# Fv interface mutations against a ribonuclease P subunit

The target was ribonuclease P protein subunit p14-like isoform X1 from Priapulus caudatus, or possibly one domain of it: MYERRVITKSEFHYMRVSLDVQNPAKALPVELTNVYFKQAVTAALTRLFGDIGGAMVAVDVLKYNEGDRSAILRVHSHNLVKLWSALTLTDRYMSRKCAFRVHQVSPYLMGLAVNSREYEHT

The starting antibody Fv was: VH: QVQLQQSGSELVRPGASVKLSCKASGYTFTNAAMHWVKQRPGQGLEWIGTIYPDDGETYYDEKFKNKATLTVDTSSSTAFMQLSSLTSEDSAVYFCTRDPYDDDTGDYDSYWGQGTLVTVSA VL: QAVVTQESALTTSPGETVTLTCRSSTGGDDPPGFANWVQEKPDHFFTGLIGDARYRFPGVPARFSGSLIGHKAALTITGAQTEDESVYFCALRYNLHLVFGGGTKLTVL

Here is the predicted structure of the unmutated complex.
Amino acid sequence: MYERRVITKSEFHYMRVSLDVQNPAKALPVELTNVYFKQAVTAALTRLFGDIGGAMVAVDVLKYNEGDRSAILRVHSHNLVKLWSALTLTDRYMSRKCAFRVHQVSPYLMGLAVNSREYEHT
Amino acid sequence: QVQLQQSGSELVRPGASVKLSCKASGYTFTNAAMHWVKQRPGQGLEWIGTIYPDDGETYYDEKFKNKATLTVDTSSSTAFMQLSSLTSEDSAVYFCTRDPYDDDTGDYDSYWGQGTLVTVSA
Amino acid sequence: QAVVTQESALTTSPGETVTLTCRSSTGGDDPPGFANWVQEKPDHFFTGLIGDARYRFPGVPARFSGSLIGHKAALTITGAQTEDESVYFCALRYNLHLVFGGGTKLTVL
């Protein structure tokens, strides 16, 4: 039994995500700041779990990049499946078709930082 | 040539219900969300709720979630709002307005119905 | 609950430039990039002016423009005309909801 990793030893999980928003040909690109990106995450949780259930899933937005709407999300490990499900089921934000893309999930922040180190490699 | 044609004015008694209609034409009805808005003089505009005609999903302001019920009939391209348990506070002009974003064509324009006056007589 | 704040009233003169503002209680210091501007004309006639803070809808006169200034969305009328005397509403997205401001009464003397 000790041969298995116990994921519950980590207090937090980290997710590298991006928000892909449909960009209509006539409309200006939407500028989405950190605050509004977090609102999109909160909306996903509220849509799936309701106001109370969604509010019980605390999420921190780390390392938000406004250029590609990508971020690292931190969530308590107990809430990882709830957060992941809410993001995956999202198909709209602010009346626009959209999708969250979950690129990586790790109990370690350094596991996500490996992708940023790829540029140092070259 | 997008048009939103709303039903005629209503005079109703307290405690009754009323069902308002908003017939859409000039676009594919399922491509855009429909919003419902209340206007009382001196109160400004209040968002009641939104319906997505493609899947029937609805969102309401908390103030109206036990007052208003939004539905659509996609075969007639018509959105409906039922107001229940009417009081004098429900006397207002009610508007349907299409979300500016057409999620298939990407067209981006504003469309409002002409409004329906509801009068709740004491 | 989100609150959208607008000036209650502004006065201008024909030919002047006037700017109306709109701020969300939930946006903090960030400008509301999803702001829509709507004009109420007499007899409850509503027409959209600006979408997504900056996009002027088709058929809207070029004197109307939308922008983001500091923490606010702004509607600017460059060269106001007497027919621009109206009430102007800002609408913002908040979570899954839409929230209207209280409206700005513009008087053109």

The site spanned a helical stretch of the target (V35 to R47) and loops around P24 and R92 to K97. VH presented acidic residues to target R47 and R92, while VL met V35, A43, T46 and M94. Numbering is sequential along each chain and follows no antibody scheme. All structures and effects on binding came from a prediction model, so they are plausible estimates and not measurements.

## The VH loops

VH Y101G was predicted to be tolerated, with little change from the starting design. The CDR-H3 tyrosine had rested against target P24 and R96, whereas glycine made no steady contact. The ring therefore seemed dispensable, although its removal brought no gain and was not kept.

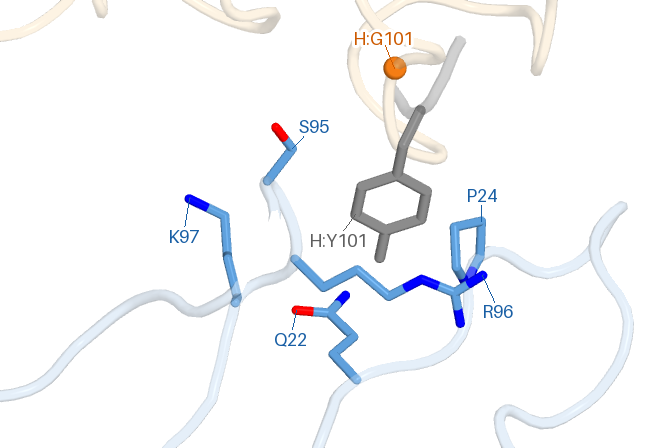
VH Y101G is shown near target P24 and R96, with the old side chain gray, the new one orange and target residues blue. Dashes in these pictures mark polar contacts in a single prediction; the text counts only contacts that most of the models share.

VH Y52F/E57V was also predicted to be tolerated, leaving the current lead unchanged. In CDR-H2, F52 preserved the contact with target R92 and added S95, while V57 gave up a salt bridge to target R47 and only grazed it. New contacts, including VH Y59 against R47, may have offset that loss.

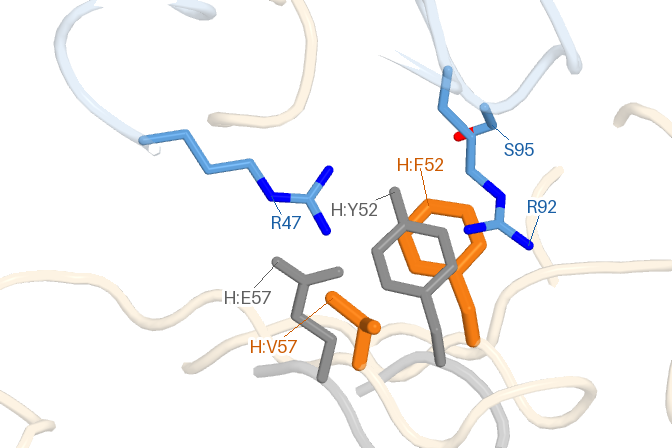
VH Y52F/E57V is shown with target R47, R92 and S95.

For VH H35V, the predicted effect was damaging. Neither side chain at this CDR-H1 position touched the target steadily, but VL N95 lost its hydrogen bond to the backbone of target A43. The contacts offered no direct explanation, though histidine may have supported neighboring loops.

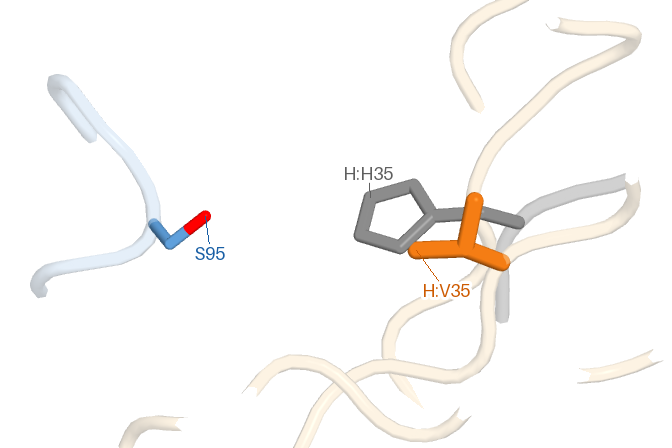
VH H35V is shown with target S95.

## CDR-H2 and VL at the helical stretch

The paired mutations VH Y59W/VL L98W were predicted to be advantageous, and this design became the current lead. VH Y59 had only brushed target R47, but tryptophan lay against both T46 and R47. VL position 98, in CDR-L3, made no steady target contact before or after. The pose also shifted, adding a hydrogen bond from VL H97 to target D51, so this design alone could not credit either mutation.

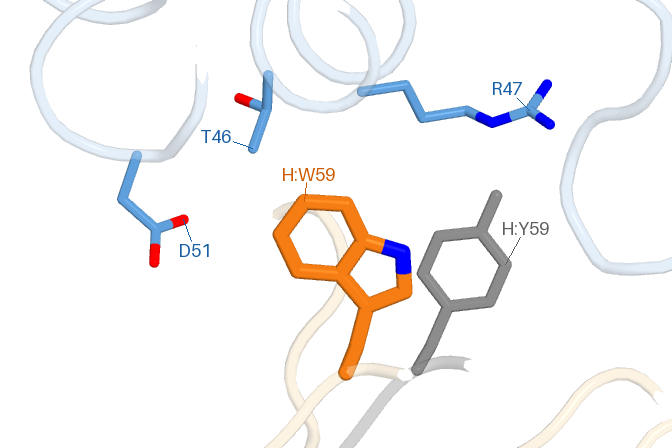
VH Y59W is shown with target T46, R47 and D51.

Reverting one of the pair with VH W59Y was predicted to be severely damaging and was discarded. Tyrosine did not hold the contacts with target T46 and R47, and a salt bridge from VH K65 to target D51 disappeared. Since VL W98 remained, the comparison showed that the current lead depended on VH W59. The larger indole probably covered the threonine and the arginine side chain better.

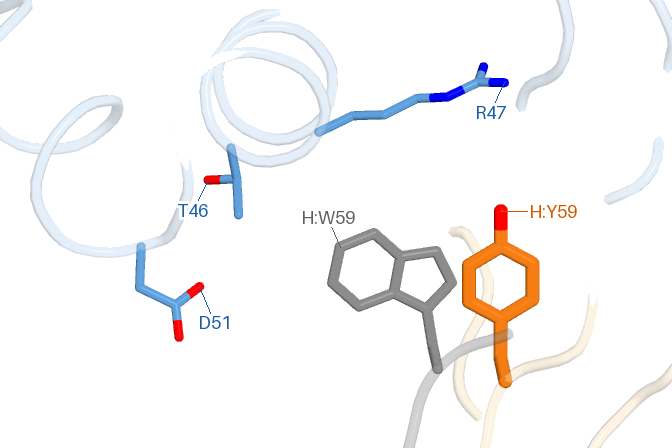
VH W59Y is shown with target T46, R47 and D51.

In CDR-L1, VL G33T was predicted to be tolerated, without displacing the current lead. Glycine had made no steady contact, whereas threonine met target V35, Y36 and Q39 and hydrogen-bonded to Y36 through its backbone. Other contacts were lost, including VL F34 with target Q39, which may have cancelled the benefit.

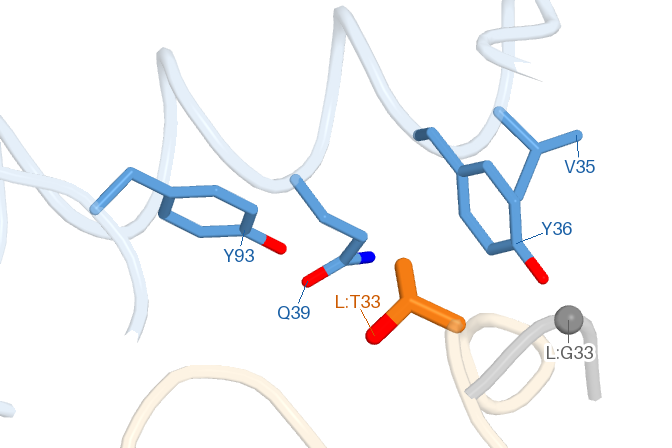
VL G33T is shown with target V35, Y36, Q39 and Y93, with the old binder laid onto the new pose.

At the same position, VL G33L was predicted to be advantageous and was carried forward. Leucine settled against target V35 and Y36, although the VH K65 salt bridge and the VL N95 hydrogen bond to target A43 were lost. A larger, wholly nonpolar side chain apparently suited this hydrophobic patch better than threonine or glycine.

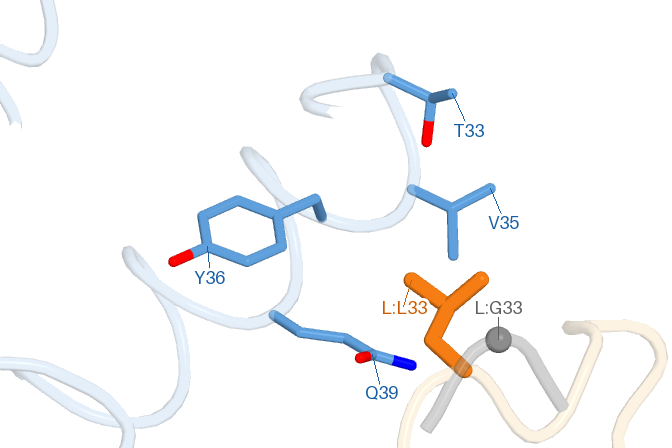
VL G33L is shown with target T33, V35, Y36 and Q39.

## CDR-H3 and CDR-H2 near basic target residues

The prediction for VH T105L was a damaging effect, and the current lead stood. Threonine had skimmed target P24 and K26, while leucine pressed against N23 and K26. Contacts of VH D103 with target R96 and VL P31 with target V35 were lost. These polar neighbors probably offered leucine little hydrophobic surface in return.

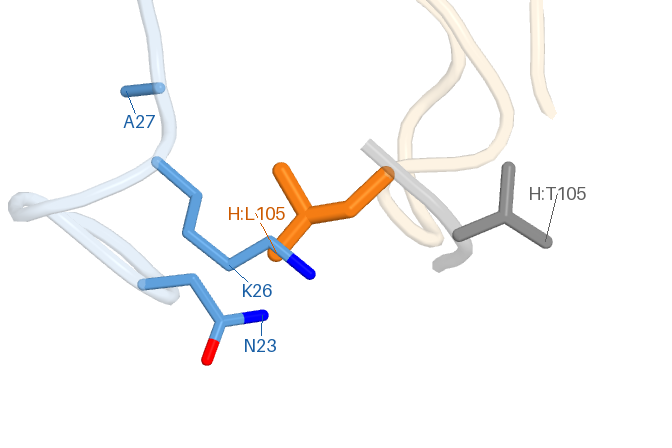
VH T105L is shown with target N23, K26 and A27.

VH W59D was predicted to be severely damaging. Aspartate formed a salt bridge with target R47 but gave up the indole's packing against T46 and R47, and VH D103 lost its hydrogen bond to the target K97 backbone. Together with the tyrosine result, this suggested that broad coverage mattered more here than charge pairing.

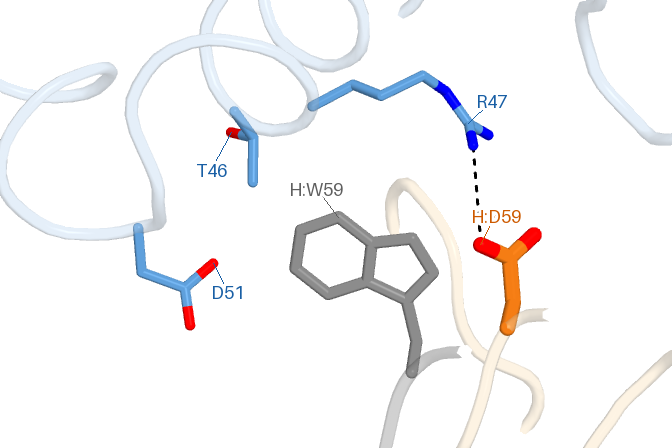
VH W59D is shown with target T46, R47 and D51.

With VH D103Y, the mutation was predicted to be tolerated, and it was not retained. Aspartate had touched target R96 and K97 and hydrogen-bonded to the K97 backbone, whereas tyrosine only rested against K97. A new salt bridge between VH D55 and target R47 may have compensated.

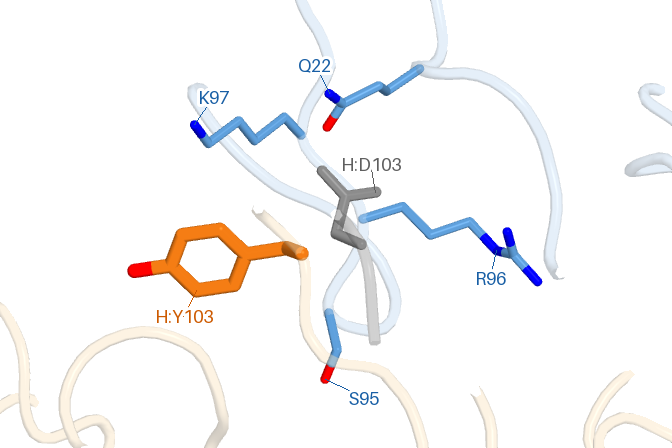
VH D103Y is shown with target Q22, S95, R96 and K97.

## CDR-L3 between helix and loop

VL L96R was predicted to be severely damaging. Leucine had lain against target T46 and R47, and arginine replaced that packing with a positive charge close to R47. Repulsion was the likely cause, and the hydrogen bond from VL N95 to target T46 also disappeared.

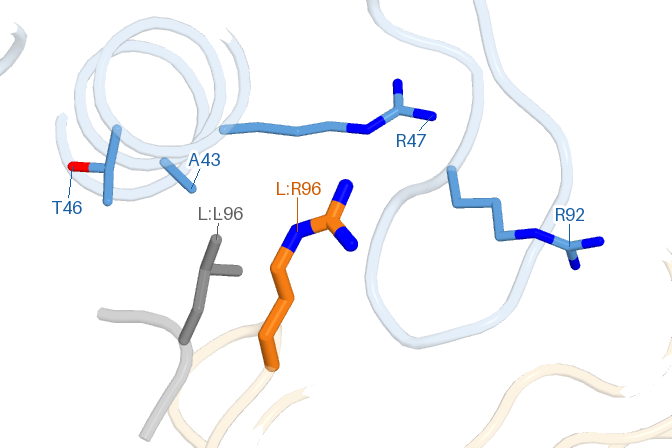
VL L96R is shown with target A43, T46, R47 and R92.

VL L96W was predicted to be advantageous and became the current lead. Tryptophan kept the contacts with target T46 and R47, extended to A43, R92, Y93 and M94, and hydrogen-bonded to the A43 backbone. VH Y52 also gained a hydrogen bond to the target M94 backbone. Bridging helix and loop with a large uncharged ring apparently outweighed the hydrogen bonds lost at target K97 and D51.

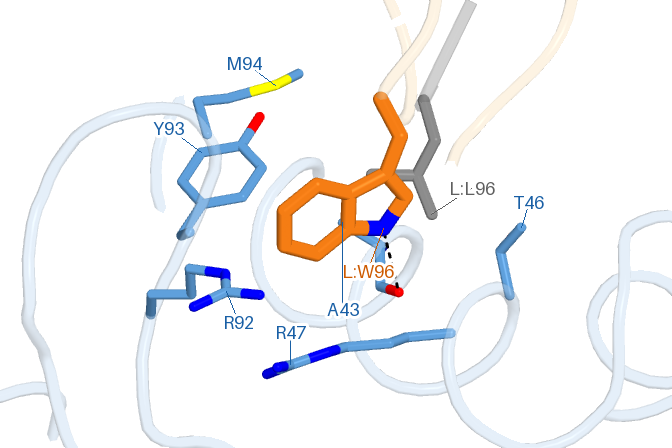
VL L96W is shown with target A43, T46, R47, R92, Y93 and M94.

## VH at the target loops

Together, VH D54L/G106V were predicted to be damaging and were not kept. L54 lost the aspartate's salt bridge to target R92, while V106, like glycine, only skirted the loop around target K26. The pose shifted, and VH D55 and E57 also lost their salt bridges to R92, although VH D103 gained one. Disruption of this acidic cluster was a plausible cause, but neither mutation was tested alone.

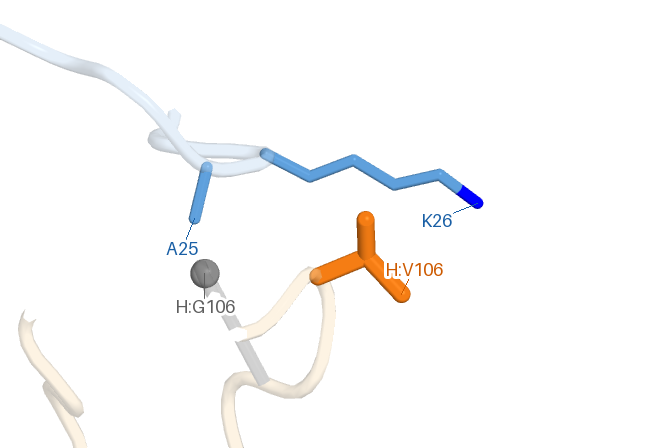
VH G106V is shown with target A25 and K26, with the old binder laid onto the new pose.

VH Y52F/D99K was predicted to be severely damaging. F52 stayed against target R92 but lost the hydrogen bond to the M94 backbone, and K99 lost the aspartate's hydrogen bond to target S95. The pose moved, and CDR-H3 contacts with target A27, R96 and K97 were lost. Lysine beside this basic loop was a reasonable suspect, but the earlier tolerated design with F52 had no M94 bond to lose, so either mutation could have contributed.

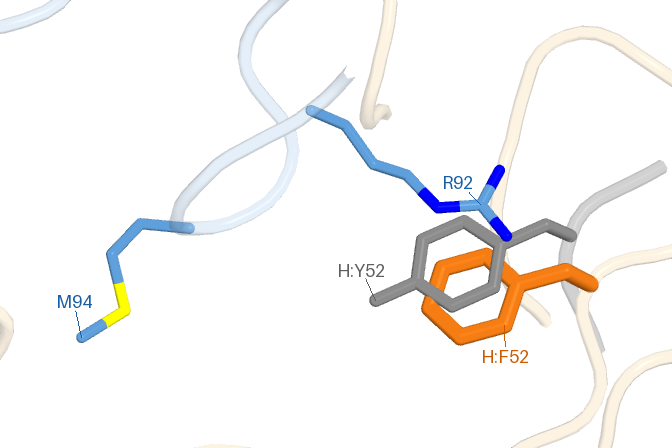
VH Y52F is shown with target R92 and M94.

## The assembled interface

The best design carried VH Y59W and VL G33L/L96W/L98W. Its predicted binding was far better than that of the starting Fv, and its interface was modelled with confidence.

Its sequence was: VH: QVQLQQSGSELVRPGASVKLSCKASGYTFTNAAMHWVKQRPGQGLEWIGTIYPDDGETWYDEKFKNKATLTVDTSSSTAFMQLSSLTSEDSAVYFCTRDPYDDDTGDYDSYWGQGTLVTVSA VL: QAVVTQESALTTSPGETVTLTCRSSTGGDDPPLFANWVQEKPDHFFTGLIGDARYRFPGVPARFSGSLIGHKAALTITGAQTEDESVYFCALRYNWHWVFGGGTKLTVL

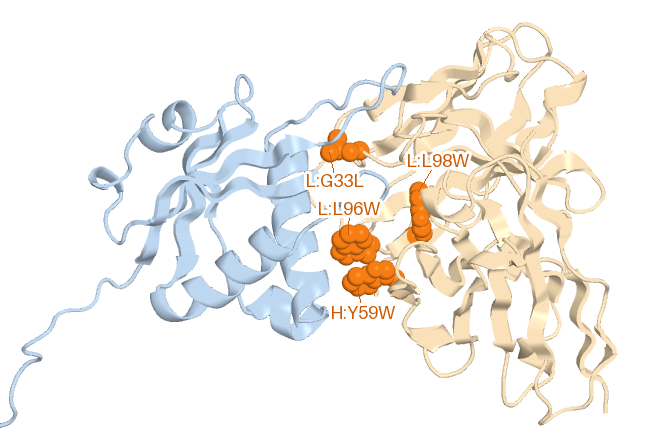
The final complex is shown with the target pale blue, the binder pale orange and side chains that differ from the start as orange spheres.

The predictions favored large, uncharged side chains against the helical stretch: tryptophan at VH 59 over target T46 and R47, tryptophan at VL 96 reaching from A43 to M94, and leucine at VL 33 against V35 and Y36. With less certainty, because they were changed only in pairs, they favored keeping the acidic CDR-H2 residues around target R92 and the hydrogen bonds from VH Y52 and D99 to target M94 and S95. VH 101 and 103 were more permissive. The changes to avoid were a positive charge at VL 96 beside target R47, a smaller side chain at VH 59, leucine at VH 105 and valine in place of VH H35.